The starting design was a 118-residue nanobody set against a DUF7795 domain-containing protein from rosids.

Target sequence: MGSDVGKLKSELKEKVLKLFKDFMTRLAKLEELGTSGSKLLTGFKQGLAKSILKELECLLEDVSSAIQTATECLPPAWDNDFSNGLDLQATNDEEDIKSSDLQEPEMTEIAAMMGIIYSMLKKDYAMQEKIVISLNLKSLSVELESYCLMWSLHPFINDEIMHRAWRLIP

Starting nanobody: QVQLQESGGGLVQAGGSLRLSCAASGSTSDINIRGWYRQAPGKEREFVAAINSGGSTLYADSVKGRFTISRDNAKNTVYLQMNSLKPEDTAVYYCAVTLSRGAFLKYWGQGTQVTVSS

Predicted structure:
Amino acid sequence: MGSDVGKLKSELKEKVLKLFKDFMTRLAKLEELGTSGSKLLTGFKQGLAKSILKELECLLEDVSSAIQTATECLPPAWDNDFSNGLDLQATNDEEDIKSSDLQEPEMTEIAAMMGIIYSMLKKDYAMQEKIVISLNLKSLSVELESYCLMWSLHPFINDEIMHRAWRLIP
Amino acid sequence: QVQLQESGGGLVQAGGSLRLSCAASGSTSDINIRGWYRQAPGKEREFVAAINSGGSTLYADSVKGRFTISRDNAKNTVYLQMNSLKPEDTAVYYCAVTLSRGAFLKYWGQGTQVTVSS
Repeated sequence: MGSDVGKLKSELKEKVLKLFKDFMTRLAKLEELGTSGSKLLTGFKQGLAKSILKELECLLEDVSSAIQTATECLPPAWDNDFSNGLDLQATNDEEDIKSSDLQEPEMTEIAAMMGIIYSMLKKDYAMQEKIVISLNLKSLSVELESYCLMWSLHPFINDEIMHRAWRLIP
Repeated sequence: QVQLQESGGGLVQAGGSLRLSCAASGSTSDINIRGWYRQAPGKEREFVAAINSGGSTLYADSVKGRFTISRDNAKNTVYLQMNSLKPEDTAVYYCAVTLSRGAFLKYWGQGTQVTVSS
């Protein structure tokens, strides 16, 4: 019984870390769209940005399932912090991330961070989609470059959260 | 990985000018956007101006026509020329950069104080 619980916990931790690594890889791919105004516009119109966001959503769903399995099958040590992060009622604020800065990340902490990042990216995407609707490849090059500049500023992305997330990637 | 050092801040009378500098060091080859932000006491940090590697610029409406962002690639330095300064421009000014493959990361300087007296 005890060795089965320890093996399951280890397997769930590895799965959560793998999902997080894949999530951050996809996020980096989304950022690459901003290399020029025409590339960004074409990527949005061809659905590439939306496809990447869908992949991030699927990864978030997978980590949520792994956390639910851990909650149902393992005795919790301090799982209550994570359930607040997965509620999706939670704001896109920097809540309660600081409490674990000096220790190895827990599954619930990683899942909460993925959810916060996804929420920030959704807000950023919603703004960008409204702008792209009014543009096309015939737009003046100044307009396309201004849009590319605005995309690259990432106005809805919290810098402290992103720096912490990247520190968790070995 | 990228380190930023601001300079050029100080005290100036309304209507005056200052030129801020921000020198970048470290892994600077991938810098895409160089920008200036400011934070007045009791307010949130706000965007001021940015310039990308291609020379395109963007300005906050509150500074258009008064501030000019420019760069010297040989020195890895970005400048903010601030003219016709007003007391409401009083703030700590921060330099920031983003990387072409920086995965949504911004790197920030320590900030330099600009105080505009009436």

Residues are numbered sequentially along each chain, not by an antibody scheme. All structures and binding outcomes here were predictions, with no measurements behind them.

The nanobody sat on a largely helical surface. In CDR3, Phe104 lay among the target's Leu27, Leu30, Glu31, Leu121, His154, Ile157 and Met162, while Lys106 formed a salt bridge with target Asp159. Binder residues Ile33, Phe47 and Leu58 covered a patch around the target's Leu149, Met150 and Leu153.

## Round 1

The predicted binding call for Gly102 to Thr, Leu105 to Pro and Lys106 to Ile was a large loss. The variant could not be placed reliably. Isoleucine could not keep the salt bridge to target Asp159, and proline may have strained the loop, so the starting design remained the current lead.

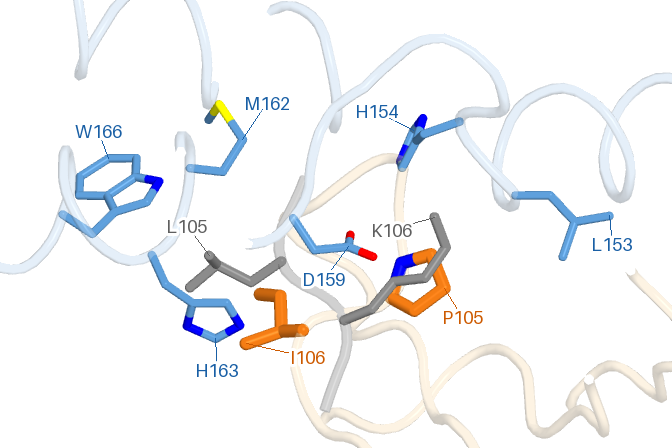
Lys106 to Ile and Leu105 to Pro, overlaid on the earlier pose near Asp159 and Met162, with old side chains gray, new ones orange and target residues blue. The close-ups each come from a single predicted structure, whose polar contacts are dashed; only those that persist from model to model count as bonds in the text.

## Round 2

The modelled outcome of Leu58 to Asn with Ala103 to Pro was a loss. Leu58 had rested on the target's Leu149 and Met150, and Ala103 had hydrogen-bonded through its backbone to target Glu31 and Trp166. Without a dependable pose, neither replacement could be singled out, and both were dropped.

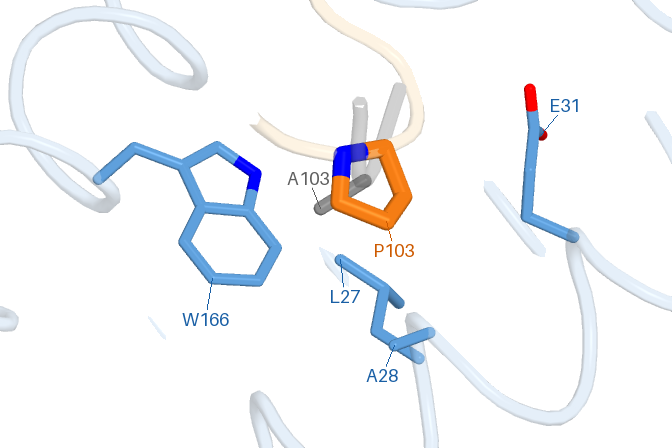
Ala103 to Pro beside target Ala28, Glu31 and Trp166.

## Round 3

Here Ala50 to Ile, Leu99 to Thr and Phe104 to Lys sharply lowered predicted binding. No convincing complex emerged, and the set was discarded. Ala50 and Leu99 had only grazed the target, so the likeliest cause was putting a charge in the mostly hydrophobic pocket that Phe104 had filled.

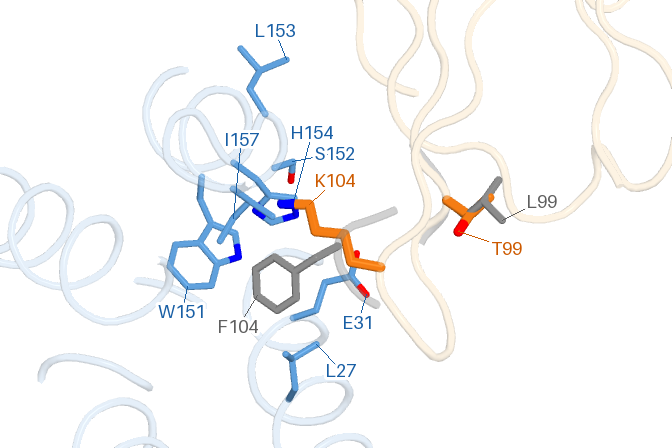
Phe104 to Lys and Leu99 to Thr, overlaid on the earlier pose near target Leu27, Glu31 and Ile157.

## Round 4

With Ser100 to Arg and Phe104 to Trp, expected affinity rose, and this became the current lead. Trp104 kept the pocket contacts of phenylalanine, perhaps filling the space better, whereas Arg100 merely brushed target Thr35. The binder's Ile33 and Ala50 gained contact with target Leu153, although Ala103 and Leu105 lost target Trp166.

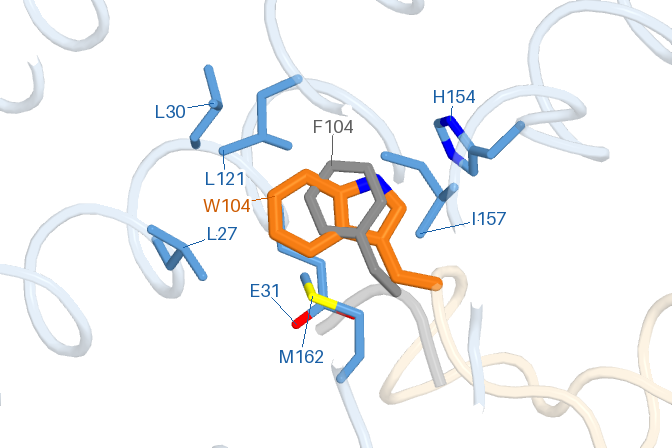
Phe104 to Trp among target Leu27, Leu30, Leu121 and Ile157.

## Round 5

Gly102 to Phe, Ala103 to Pro and Leu105 to Ser won by a wide margin in predicted binding, giving a new lead. Phe102 and Pro103 both lay against target Trp166, with Pro103 restoring a backbone hydrogen bond to it, while Ser105 kept target Met162 but lost His163. The binder's Trp104 now reached target Trp151 and hydrogen-bonded to the Leu27 backbone. Proline, part of a losing pair in round 2, may have suited this altered loop.

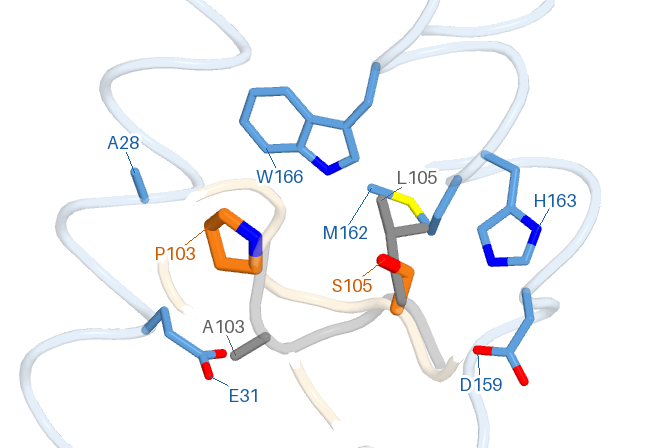
Ala103 to Pro and Leu105 to Ser near target Ala28, Met162 and Trp166, with the old binder overlaid on the new pose.

## Round 6

Ile33 to Val, Ser53 to Thr and Thr98 to Ile weakened computed affinity and were not kept. Val33 gave up target Ser152, and position 53 stayed clear of the interface. Ile98 reached target Leu153 as the binder's Ala50 lost it, an exchange that did not clearly explain the decline.

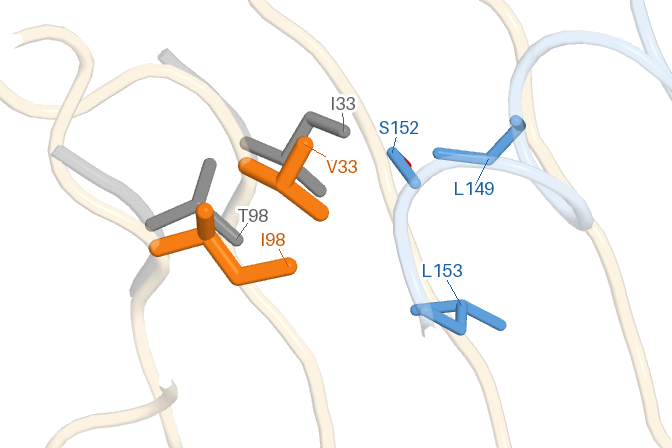
Ile33 to Val and Thr98 to Ile beside target Leu149, Ser152 and Leu153.

## Round 7

For Leu58 to Ile, Phe102 to Tyr and Lys106 to Phe, the predicted call was a heavy loss. The pose became uncertain, and the lead stood. The first two replacements were conservative, which cast suspicion on removing the lysine's charge opposite target Asp159.

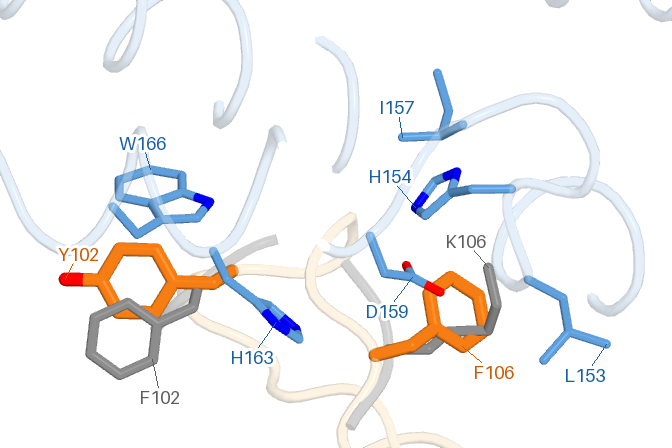
Lys106 to Phe and Phe102 to Tyr, overlaid on the earlier pose near target Asp159 and Trp166.

## Round 8

The computed outcome of Phe102 to Trp with Lys106 to Tyr was much poorer binding. Again no reliable pose formed, and neither was retained. Tyrosine could not supply the salt bridge to target Asp159, though a bulkier ring beside target Trp166 may also have contributed.

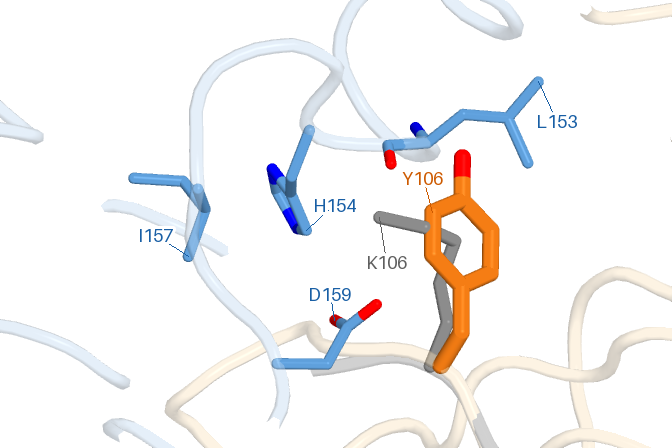
Lys106 to Tyr, overlaid on the earlier pose near target Leu153 and Asp159.

## Round 9

Here Arg101 to Tyr, Phe102 to Thr and Trp104 to Phe lowered modelled binding, leaving the lead unchanged. Position 101 remained marginal, and Thr102 still met target Trp166. Phe104 lost the target's Trp151 and Met162 and the hydrogen bond to Leu27, suggesting that tryptophan's larger ring and NH donor suited the pocket better.

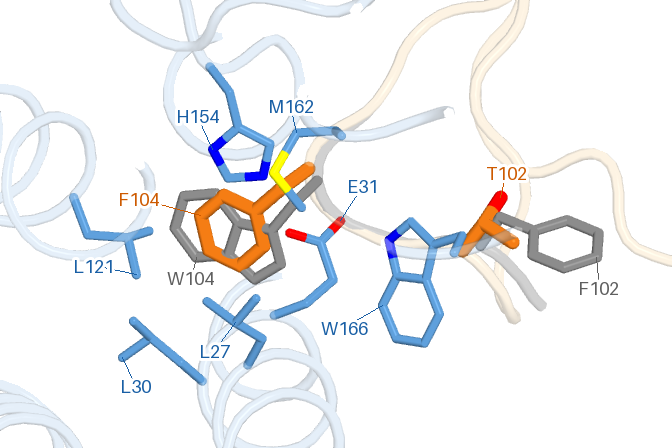
Trp104 to Phe and Phe102 to Thr near target Leu27, Met162 and Trp166.

## Round 10

When the binder carried Ile33 to Val, Ser56 to Thr and Leu58 to Glu, its predicted affinity rose, and it became the current lead. Thr56 settled against the target's Glu145 and Leu149, which serine had only skimmed. Glu58 gave up target Leu149 but kept Met150 and hydrogen-bonded to Ser146, plausibly suiting the patch's polar edge. Val33 traded target Ser152 for Leu153; having also appeared in round 6, it was no guarantee of improvement.

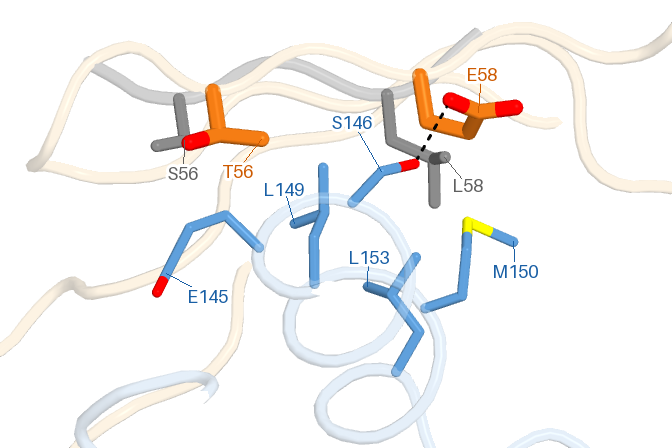
Leu58 to Glu and Ser56 to Thr beside target Glu145, Ser146 and Leu149.

## Round 11

Pro103 to Leu with Tyr107 to Ser lost heavily in predicted binding and was set aside. No trustworthy pose was found. Proline had fitted against the target's Ala28, Glu31 and Trp166, and tyrosine against His163, so loop shape and packing may both have suffered.

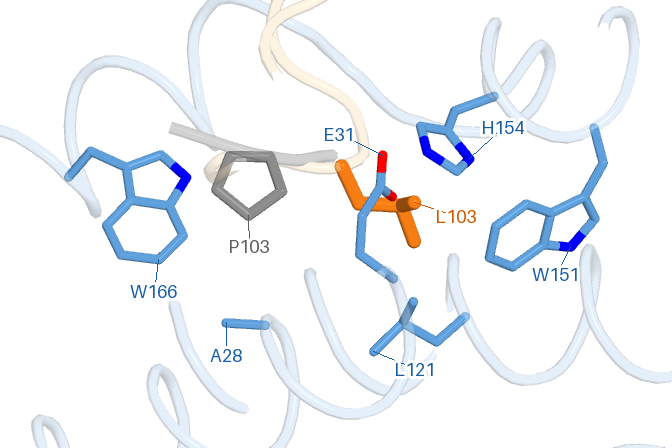
Pro103 to Leu, overlaid on the earlier pose near target Ala28, Glu31 and Trp166.

## Round 12

Thr57 to Val with Thr98 to Asp weakened expected affinity, and the lead held. Position 57 stayed peripheral, but Asp98 brought a negative charge near target Glu31, probably causing repulsion. The binder's Val33, Phe47 and Asn52 also lost hydrophobic contacts.

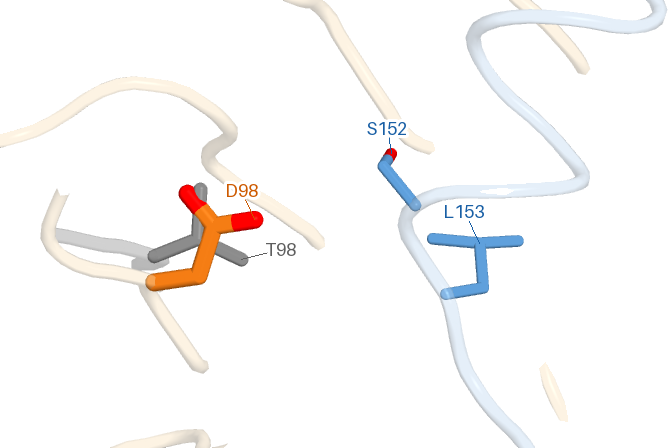
Thr98 to Asp near target Ser152 and Leu153.

## Round 13

The modelled binding call for Ala50 to Phe with Thr56 to Glu was a large loss, and both were rejected. Phe50 added contact with target Leu153, though the binder's Val33 lost it. Glu56 replaced threonine's packing with a like charge beside target Glu145, which may have outweighed any benefit from the ring.

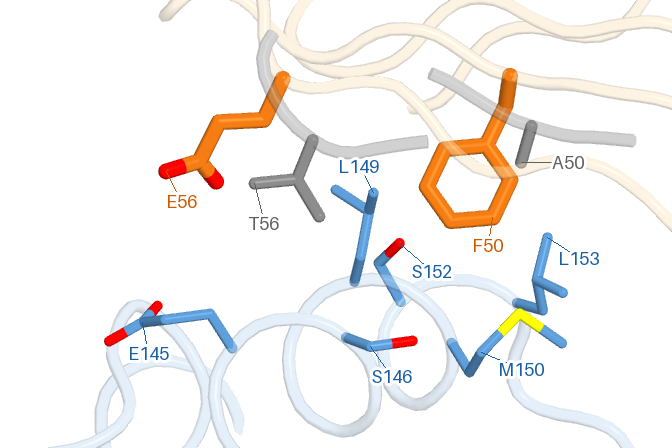
Ala50 to Phe and Thr56 to Glu near target Glu145, Leu149 and Leu153.

## Round 14

The predicted outcome of Trp104 to Leu, Ser105 to Arg and Lys106 to Arg was a steep decline, so the lead stayed. Arg106 preserved the salt bridge to target Asp159, and Arg105 added one to target Glu31. Leu104, however, touched only the target's Glu31 and His154, suggesting that charge pairs could not compensate for an underfilled pocket.

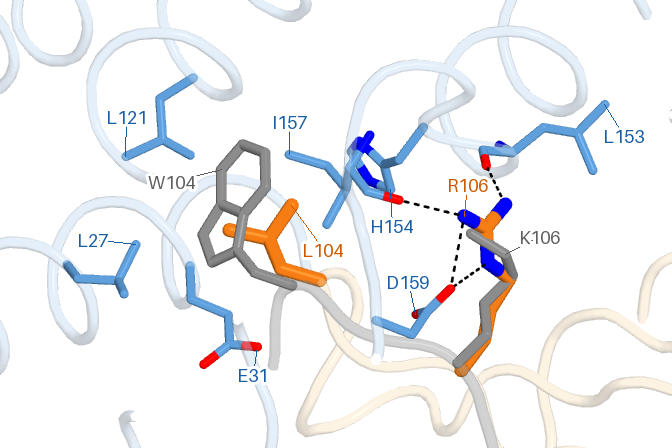
Trp104 to Leu and Lys106 to Arg near target Leu27, Glu31 and Asp159.

## Round 15

Here Thr56 to His, Phe102 to Arg and Lys106 to Asn greatly lowered computed binding and were not adopted. His56 hydrogen-bonded to target Ser146, and Arg102 to the target backbone at Trp166 and Ile169. Asn106 kept the lysine's hydrogen bonds but lost its packing and salt bridge with target Asp159, which may have mattered more.

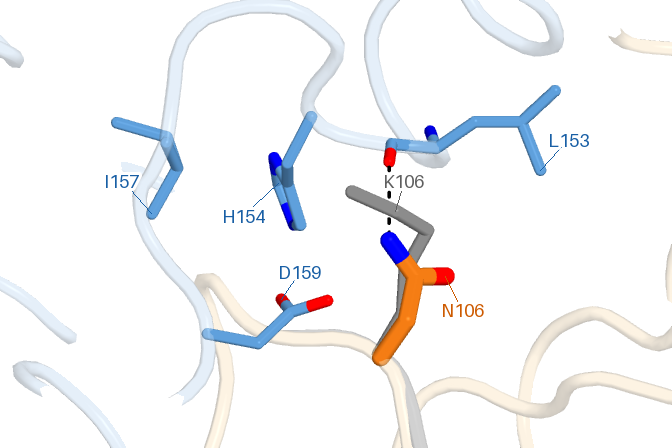
Lys106 to Asn beside target Leu153 and Asp159.

## Round 16

With Thr56 to Val, Trp104 to Phe and Ser105 to Pro, expected affinity fell far below that of the current lead. The variant had no secure pose and was dropped. Phenylalanine at 104 had been compatible with a pose before, so suspicion fell partly on proline at 105, also present in round 1.

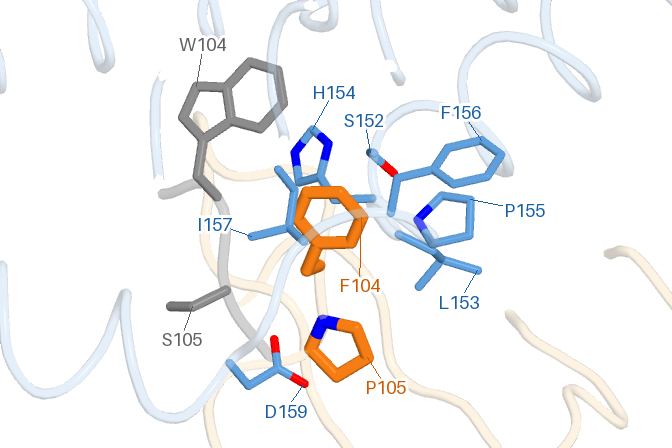
Trp104 to Phe and Ser105 to Pro, overlaid on the earlier pose near target His154, Ile157 and Asp159.

## What the target favored

The best design came from round 10 and combined the replacements of rounds 4, 5 and 10. Its interface was modelled with confidence, and its predicted binding far exceeded that of the start.

Final nanobody: QVQLQESGGGLVQAGGSLRLSCAASGSTSDINVRGWYRQAPGKEREFVAAINSGGTTEYADSVKGRFTISRDNAKNTVYLQMNSLKPEDTAVYYCAVTLRRFPWSKYWGQGTQVTVSS

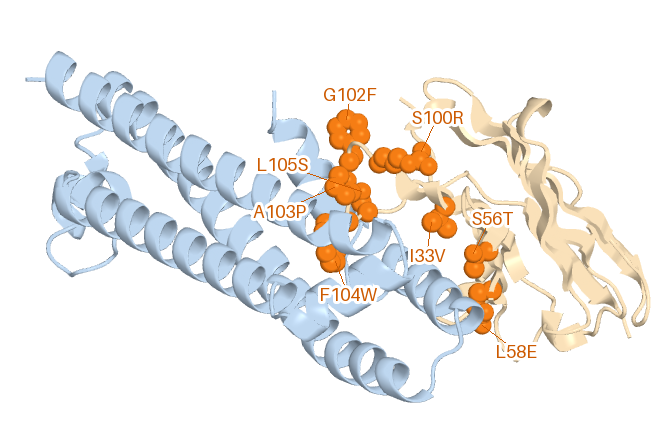
The final complex, with the target pale blue, the binder pale orange and side chains differing from the start as orange spheres.

Because replacements always came in groups, preferences at single positions remained inferences. The predictions favored a large aromatic at binder position 104, preferably tryptophan, in the pocket around target Leu27, and a positive side chain at 106, with lysine the best supported, opposite target Asp159. They also favored Phe102 and Pro103 against target Trp166, a small serine at 105, and Tyr107 retained against target His163. On the target's Leu149 patch, they favored hydrophobic cover from Val33 and Phe47, edged by Thr56 and the hydrogen-bonding Glu58.

The predictions argued against a charged or aliphatic residue at 104, a neutral one at 106, proline at 105, and acidic side chains at 56 or 98, near the target's Glu145 and Glu31.